The site on this Streptomyces DUF3168 domain-containing protein poses a problem of mixed chemistry. Its strands and loops place glycines and alanines, which leave backbone exposed, beside polar and charged side chains. A binder must cover that surface closely while satisfying the polar groups it buries.

Target sequence: MSTEQRPTHVSVQLTDCARDDAQAVFAALGRAFPLVVEPAGHGAGATDGRPTVWSTTVDVARSGGHVDGGPLTGAVIADLSGGYQAVGKVREALEECFHAEDKGSASGDQEMEIRLRITPRD

Starting minibinder, 69 residues: PVVFAVEVPPLEAFEFRRRAYRLGLRVRILEQNAVDADGNVVHLFVVAAERLSEEIRRFLEQFRYERLN

Modelled complex:
Amino acid sequence: MSTEQRPTHVSVQLTDCARDDAQAVFAALGRAFPLVVEPAGHGAGATDGRPTVWSTTVDVARSGGHVDGGPLTGAVIADLSGGYQAVGKVREALEECFHAEDKGSASGDQEMEIRLRITPRD
Amino acid sequence: PVVFAVEVPPLEAFEFRRRAYRLGLRVRILEQNAVDADGNVVHLFVVAAERLSEEIRRFLEQFRYERLN
């Protein structure tokens, strides 16, 4: 490839969750796909001064082995954005590790975003 | 055409984009995960409308926004 292209990259934004749950989701994703960037926390919560948003980008061009996710203590809101095929692969990987409820989609010209509510699997 | 910058909290960003599209707005994200002086995370969107309708004005007023042109 002669230029940088991102058809297989999916941006992952996690909100409304504890740090340990965000780490568990990113760990599961990192086993399924290479992380393009190191996971980052953003913001400072009013009560504890800790990040309120966690983000990374995954590359779905390479799939890894089976995913072992850590336990979750509560719900995680995940917003996935990228190309349709790539977003679908990330959703599928999350469904293998966790219970994922689809909260809808938003589509622009060449990209889509879906929102999932991710909860512990029984 | 009129153009606005809009600050949107991450949890509201999904529905913001959906509602903006329903109103016929063009939407671009200018910056993700911006952090304001209070430590709050916002996404910075740019939205464009061919005309400013009352419905669009009422929608934008739900957020912190600024006209760019």

All structures and binding outcomes described here are computed, not measured. In the starting model, the binder's first helix lies against target residues 104–108 and 111–115, while binder positions 33–41 meet target Q13, H42–A44 and V53. Each candidate is compared with the parent, the best design up to that point, and all substitutions are in the binder.

## Candidate 1: F14I

Set against the parent, F14I is predicted to bind better. In the first helix, F14 covers target G104, S105 and E113–R115, and isoleucine keeps all of these but G104. Binder Q32 gains a hydrogen bond to target S11, while P10 and L11 lose some packing. A compact hydrophobic group may seat more easily here than a ring. This candidate becomes the parent.

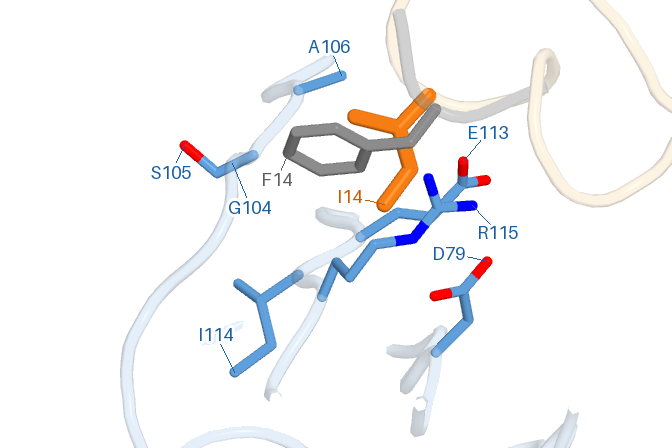
F14I beside target S105, E113 and R115, with the old side chain in gray, the new in orange and target residues in blue. Each close-up shows one of several predicted models, with close polar atoms joined by dashes; the text goes by what most predictions agree on, which may be fewer bonds.

## Candidate 2: D38E

The D38E change seems to do nothing for predicted binding. Either acid only grazes target A44 from this loop, so the extra methylene has little to act on. The hydrogen bond from binder Q32 to target S11 disappears at no evident cost. The parent stays.

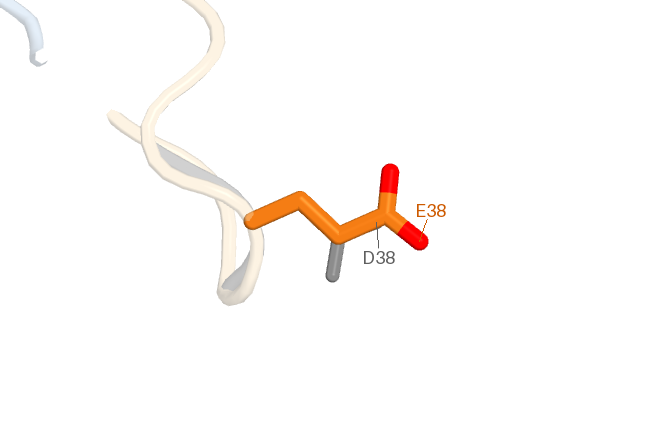
D38E, with no target residue near enough to be drawn.

## Candidate 3: L30V/E31Q/V35E

In simulations, L30V/E31Q/V35E binds far less favorably than the parent, and no reliable complex emerges. Loop residues L30 and E31 have no consistent target contact in the parent, whereas V35, in the third strand, rests on target G43. A carboxylate there could be costly to bury, but the three effects cannot be separated.

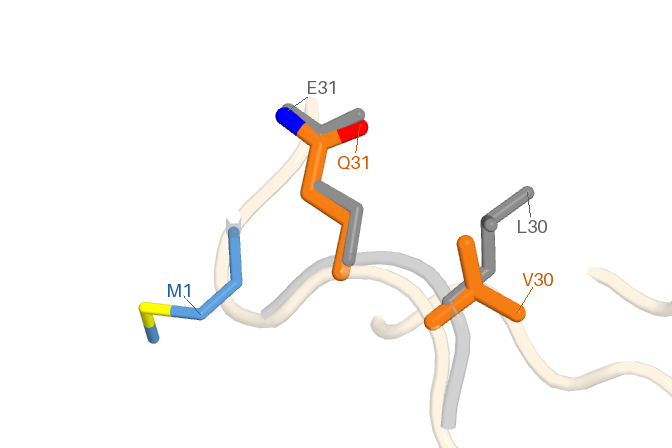
L30V/E31Q near target M1, overlaid on the parent's pose.

## Candidate 4: L11R/N33L/H43Y

The computed binding outlook for L11R/N33L/H43Y is positive. Loop residue 33 trades hydrogen bonds with target Q13 and H42 for leucine packing on H42 and V53. In the fourth strand, binder H43 only brushes target Q13, whereas tyrosine packs against Q13 and D79 and hydrogen-bonds to D79. Helix residue 11 loses its backbone hydrogen bond to target R115.

The binder also shifts, its R17 and E31 forming hydrogen bonds to target S81 and T57, respectively, while several earlier contacts lapse. Added nonpolar cover and the reach of tyrosine plausibly help, although no substitution can be credited alone. All three carry forward.

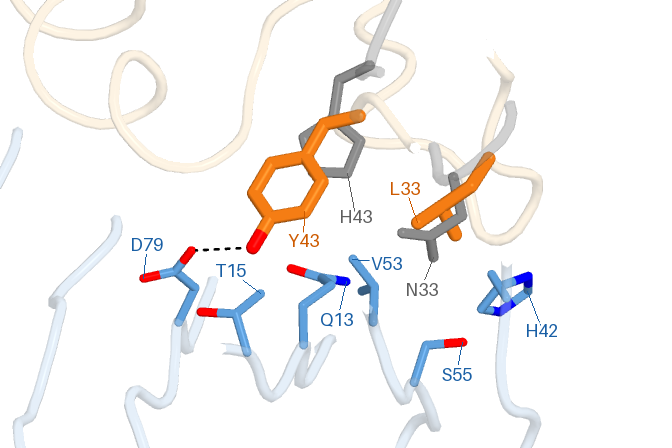
N33L/H43Y among target Q13, H42, V53 and D79.

## Candidate 5: V41F

The modelled binding of V41F is far inferior to the parent's. In the fourth strand, valine packs on target H42 and V53, while phenylalanine meets H42 and T52. New packing by binder I29 and Y43 does not compensate. The ring may be too bulky for this close approach.

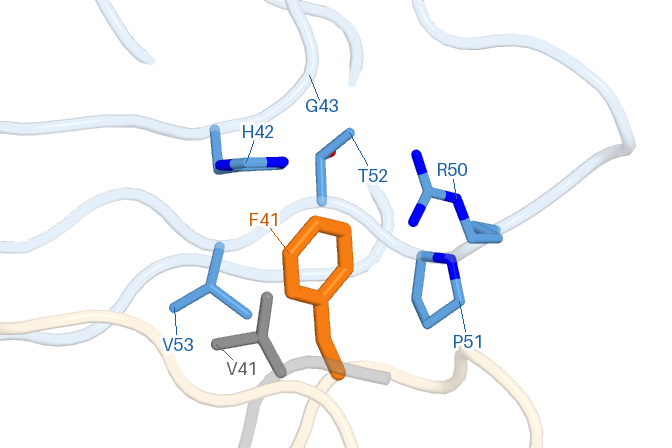
V41F beside target H42, T52 and V53.

## Candidate 6: E31K

E31K seems to hurt predicted binding severely. The loop glutamate hydrogen-bonds to target T57, whereas lysine packs on V37 instead. Lysine cannot accept a hydrogen bond and reverses the charge, and either difference could matter.

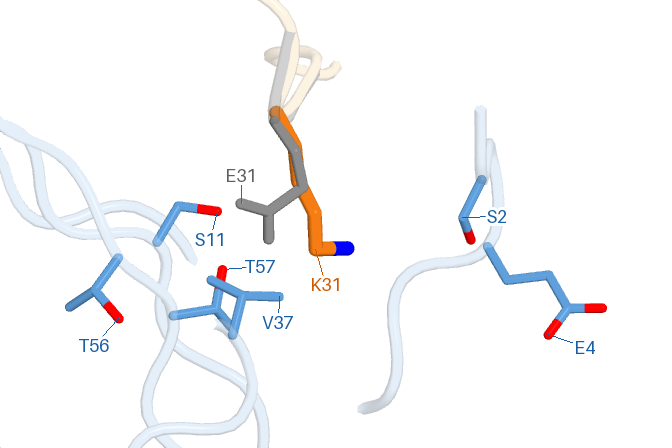
E31K near target V37 and T57.

## Candidate 7: R28L

The simulated R28L variant binds much less favorably than the parent and finds no dependable orientation. R28, in the second strand, makes only glancing contact with target T3, Q5 and E111, which hardly explains so large a loss. Longer-range attraction to E111 may contribute.

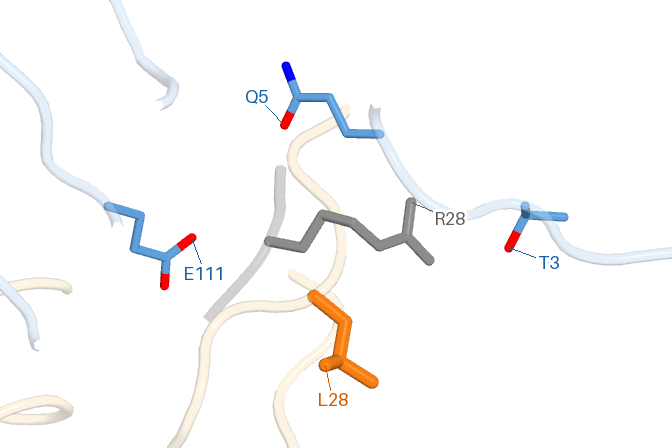
R28L near target T3, Q5 and E111, overlaid on the parent's pose.

## Candidate 8: R11Q/R18A/Y21Q

For R11Q/R18A/Y21Q, the computed outlook is strongly negative, and the binder's placement becomes uncertain. In the parent helix, R11 just reaches target R115, and R18 packs on A106 and hydrogen-bonds to the S105 backbone. Y21 covers target A106–G108 and E111, hydrogen-bonding to the last. Removing both a backbone partner and an aromatic cover probably matters, in unknown proportions.

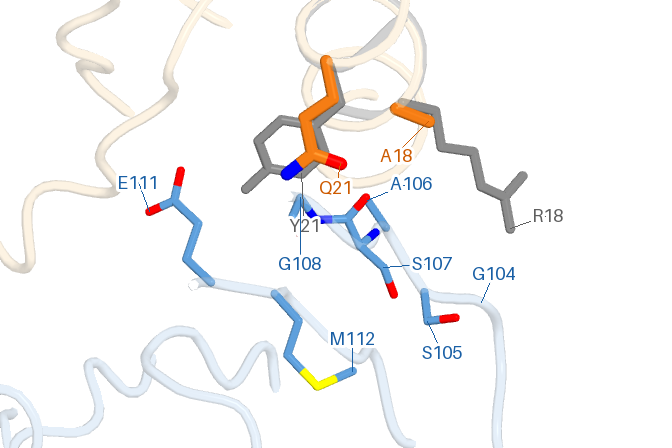
R18A/Y21Q along target S105–G108 and E111, overlaid on the parent's pose.

## Candidate 9: R28K

Compared with the parent, R28K is predicted to bind worse. Lysine keeps the charge but loses arginine's faint contacts with target T3, Q5 and E111. The loss is smaller than with leucine, suggesting that charge helps and that the reach or shape of the guanidinium group adds something more.

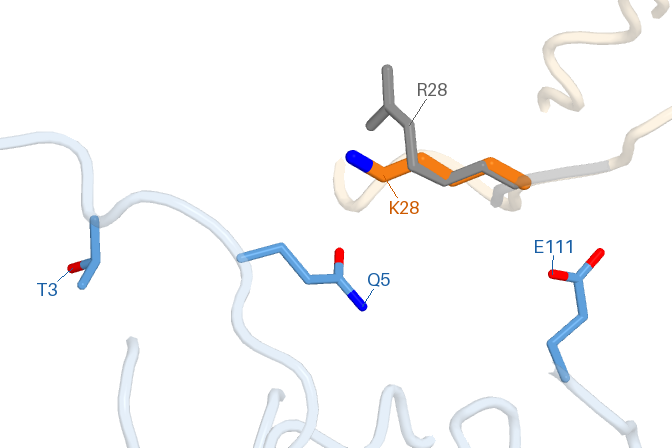
R28K near target T3, Q5 and E111.

## Candidate 10: Y21M

The Y21M change appears to hurt greatly in the model, leaving no well-defined complex. Methionine offers neither the flat ring that covers target A106–G108 nor a hydroxyl for E111. Hydrophobicity alone appears insufficient at this helix position.

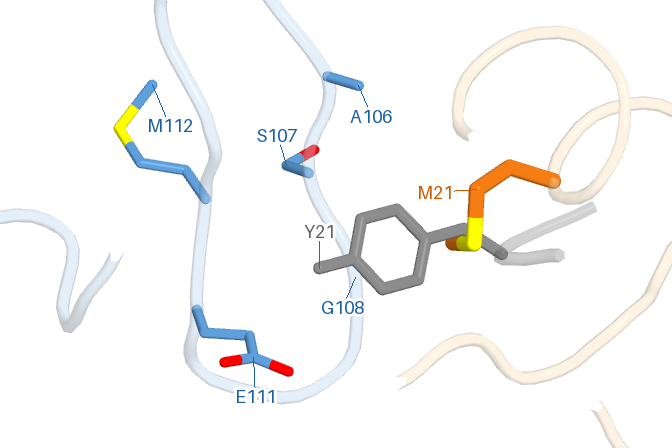
Y21M beside target A106, S107, G108 and E111.

## Candidate 11: L33D

In simulations, L33D binds far less favorably than the parent, without a credible docked arrangement. Leucine packs on target H42 and V53, where aspartate would probably have to shed water beside a nonpolar side chain. Since the starting design accommodates asparagine, charge is a likelier problem than polarity alone.

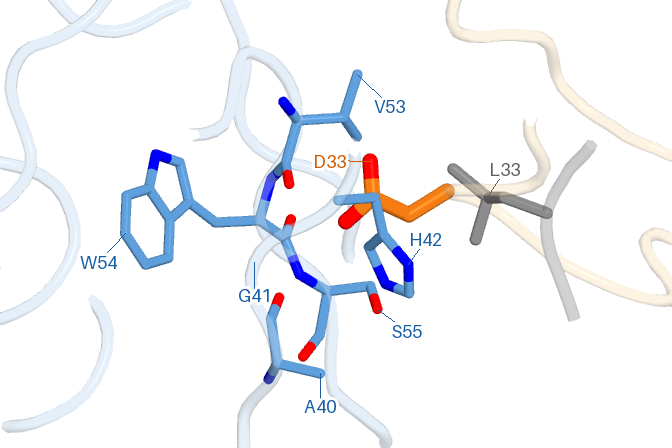
L33D beside target H42 and V53, overlaid on the parent's pose.

## Candidate 12: V41A

The predicted outlook for V41A is positive. Alanine retains the packing on target H42 and V53 and adds a backbone hydrogen bond to T52. Binder G39 regains its starting backbone pairing with target A44, and binder V35 and P10 pack on G43 and T15, respectively. A smaller side chain seemingly lets the backbones approach, consistent with the phenylalanine result. This candidate becomes the parent.

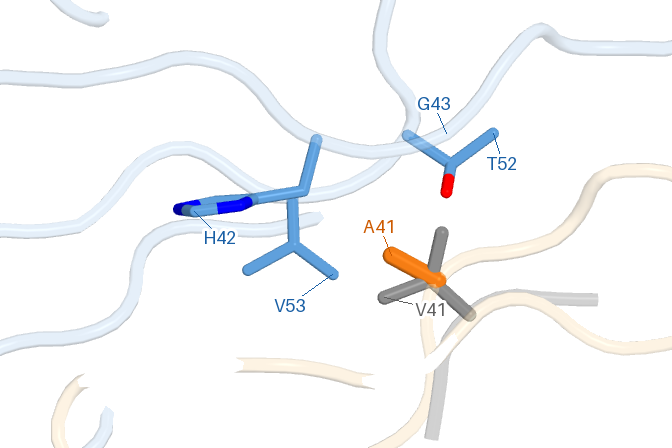
V41A beside target H42, G43, T52 and V53.

## Candidate 13: A41P

Against the new parent, A41P shows far inferior modelled binding. Proline packs on target T52 and V53 but loses H42 and the hydrogen bond to T52. The neighboring contacts with target G43 and A44 also vanish. Proline lacks an amide hydrogen and constrains the strand, so a small residue here probably needs an ordinary backbone too.

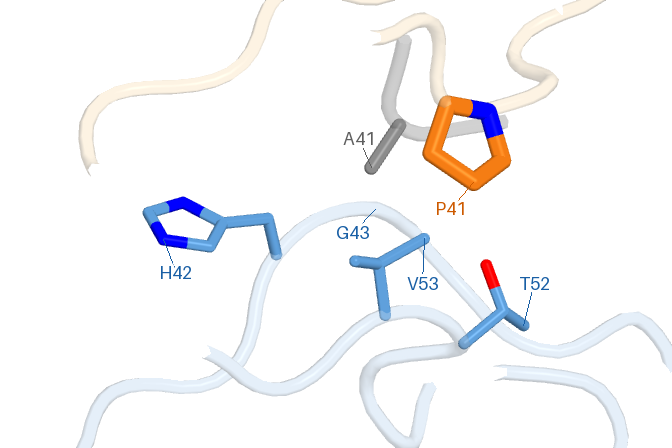
A41P beside target H42, T52 and V53.

## Candidate 14: I14K/R17N/R28L

I14K/R17N/R28L seems to hurt predicted binding badly, and no trustworthy complex forms. In the parent, I14 packs on target G104, S105, E113 and R115. R17 forms a salt bridge with target E113 and a hydrogen bond to S81, and R28 lies against Q5. R28L is very damaging alone in an earlier parent, so the cost of the two helix substitutions remains unknown.

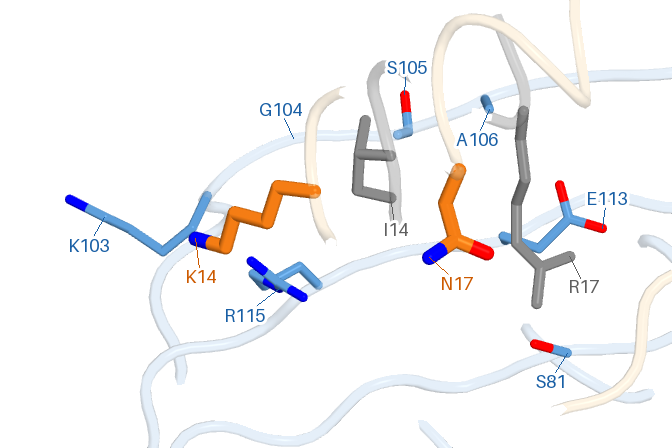
I14K/R17N near target S81, S105, E113 and R115, overlaid on the parent's pose.

## Candidate 15: I14T

The simulated I14T variant binds much less favorably than the parent, with its position on the target unresolved. Threonine keeps isoleucine's branching but is shorter and polar. Both phenylalanine and isoleucine support an interface, so the patch from target G104 and S105 to E113 and R115 probably needs substantial nonpolar cover.

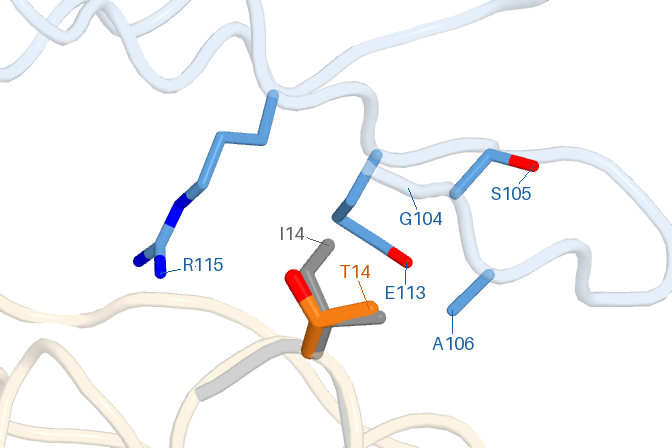
I14T near target G104, S105, E113 and R115, overlaid on the parent's pose.

## Candidate 16: R11Q/V27L/V35R

The computed outlook for R11Q/V27L/V35R is strongly negative, with no convincing binding mode. In the parent, R11 and second-strand V27 only skim target R115 and E111, respectively, while V35 packs on G43. Arginine may crowd that glycine, but the substitutions are not tested separately.

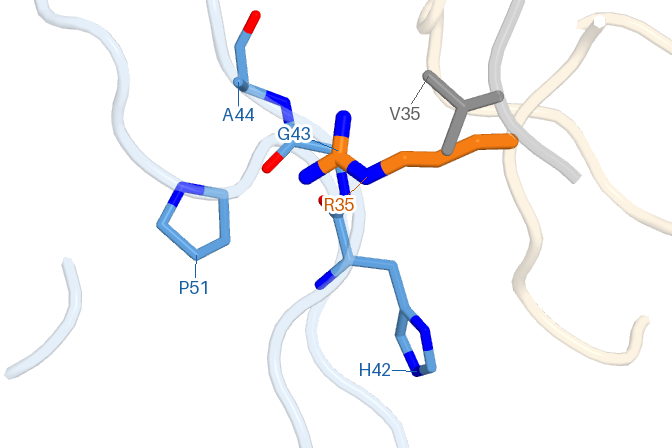
V35R near target H42, G43 and A44, overlaid on the parent's pose.

## Candidate 17: E31D

The predicted binding of E31D is indistinguishable from the parent's. In this parent, E31 packs on target V37, and aspartate hydrogen-bonds to T57 instead. Both acids serve where lysine does poorly, suggesting that charge matters more than either contact. The parent is retained.

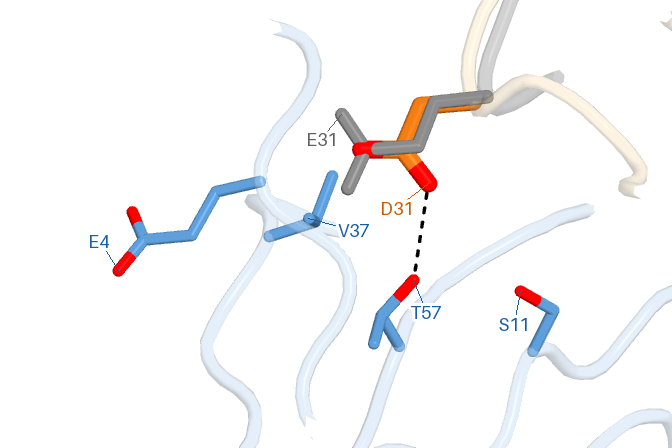
E31D near target V37 and T57.

## What the target favors

The best design is candidate 12, which carries L11R/F14I/N33L/V41A/H43Y. It has a confidently modelled interface and is predicted to bind far better than the start.

Final sequence: PVVFAVEVPPREAIEFRRRAYRLGLRVRILEQLAVDADGNAVYLFVVAAERLSEEIRRFLEQFRYERLN

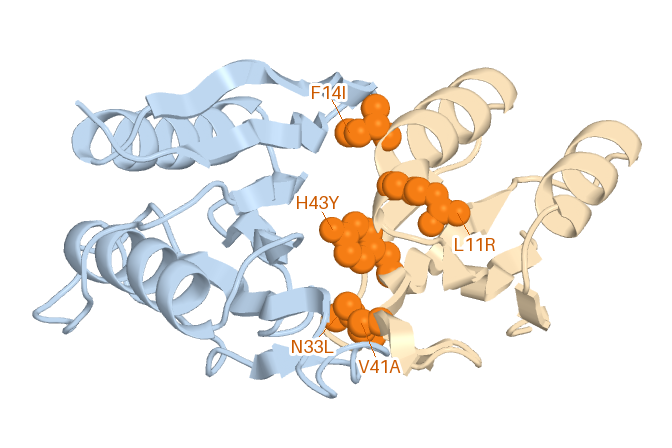
The final complex, with the target pale blue, the binder pale orange and side chains that differ from the start shown as orange spheres.

On the binder's helix, the predictions favor isoleucine at 14 and tyrosine at 21, covering the target surface around G104–G108. R17 pairs with target E113 and R18 engages the S105 backbone, although neither is tested alone.

On the binder's strands and loops, they favor arginine at 28, an acid at 31, leucine at 33 against target H42 and V53, and alanine at 41 to permit backbone hydrogen bonding. V35 on target G43 and Y43 on target D79 complete this face, with their individual contributions unresolved. Position 38 accepts either acid.

The predictions argue against threonine at 14, methionine at 21, leucine or lysine at 28, lysine at 31, aspartate at 33, and phenylalanine or proline at 41. Overall, they favor closely fitted nonpolar cover that leaves room for the backbones to meet.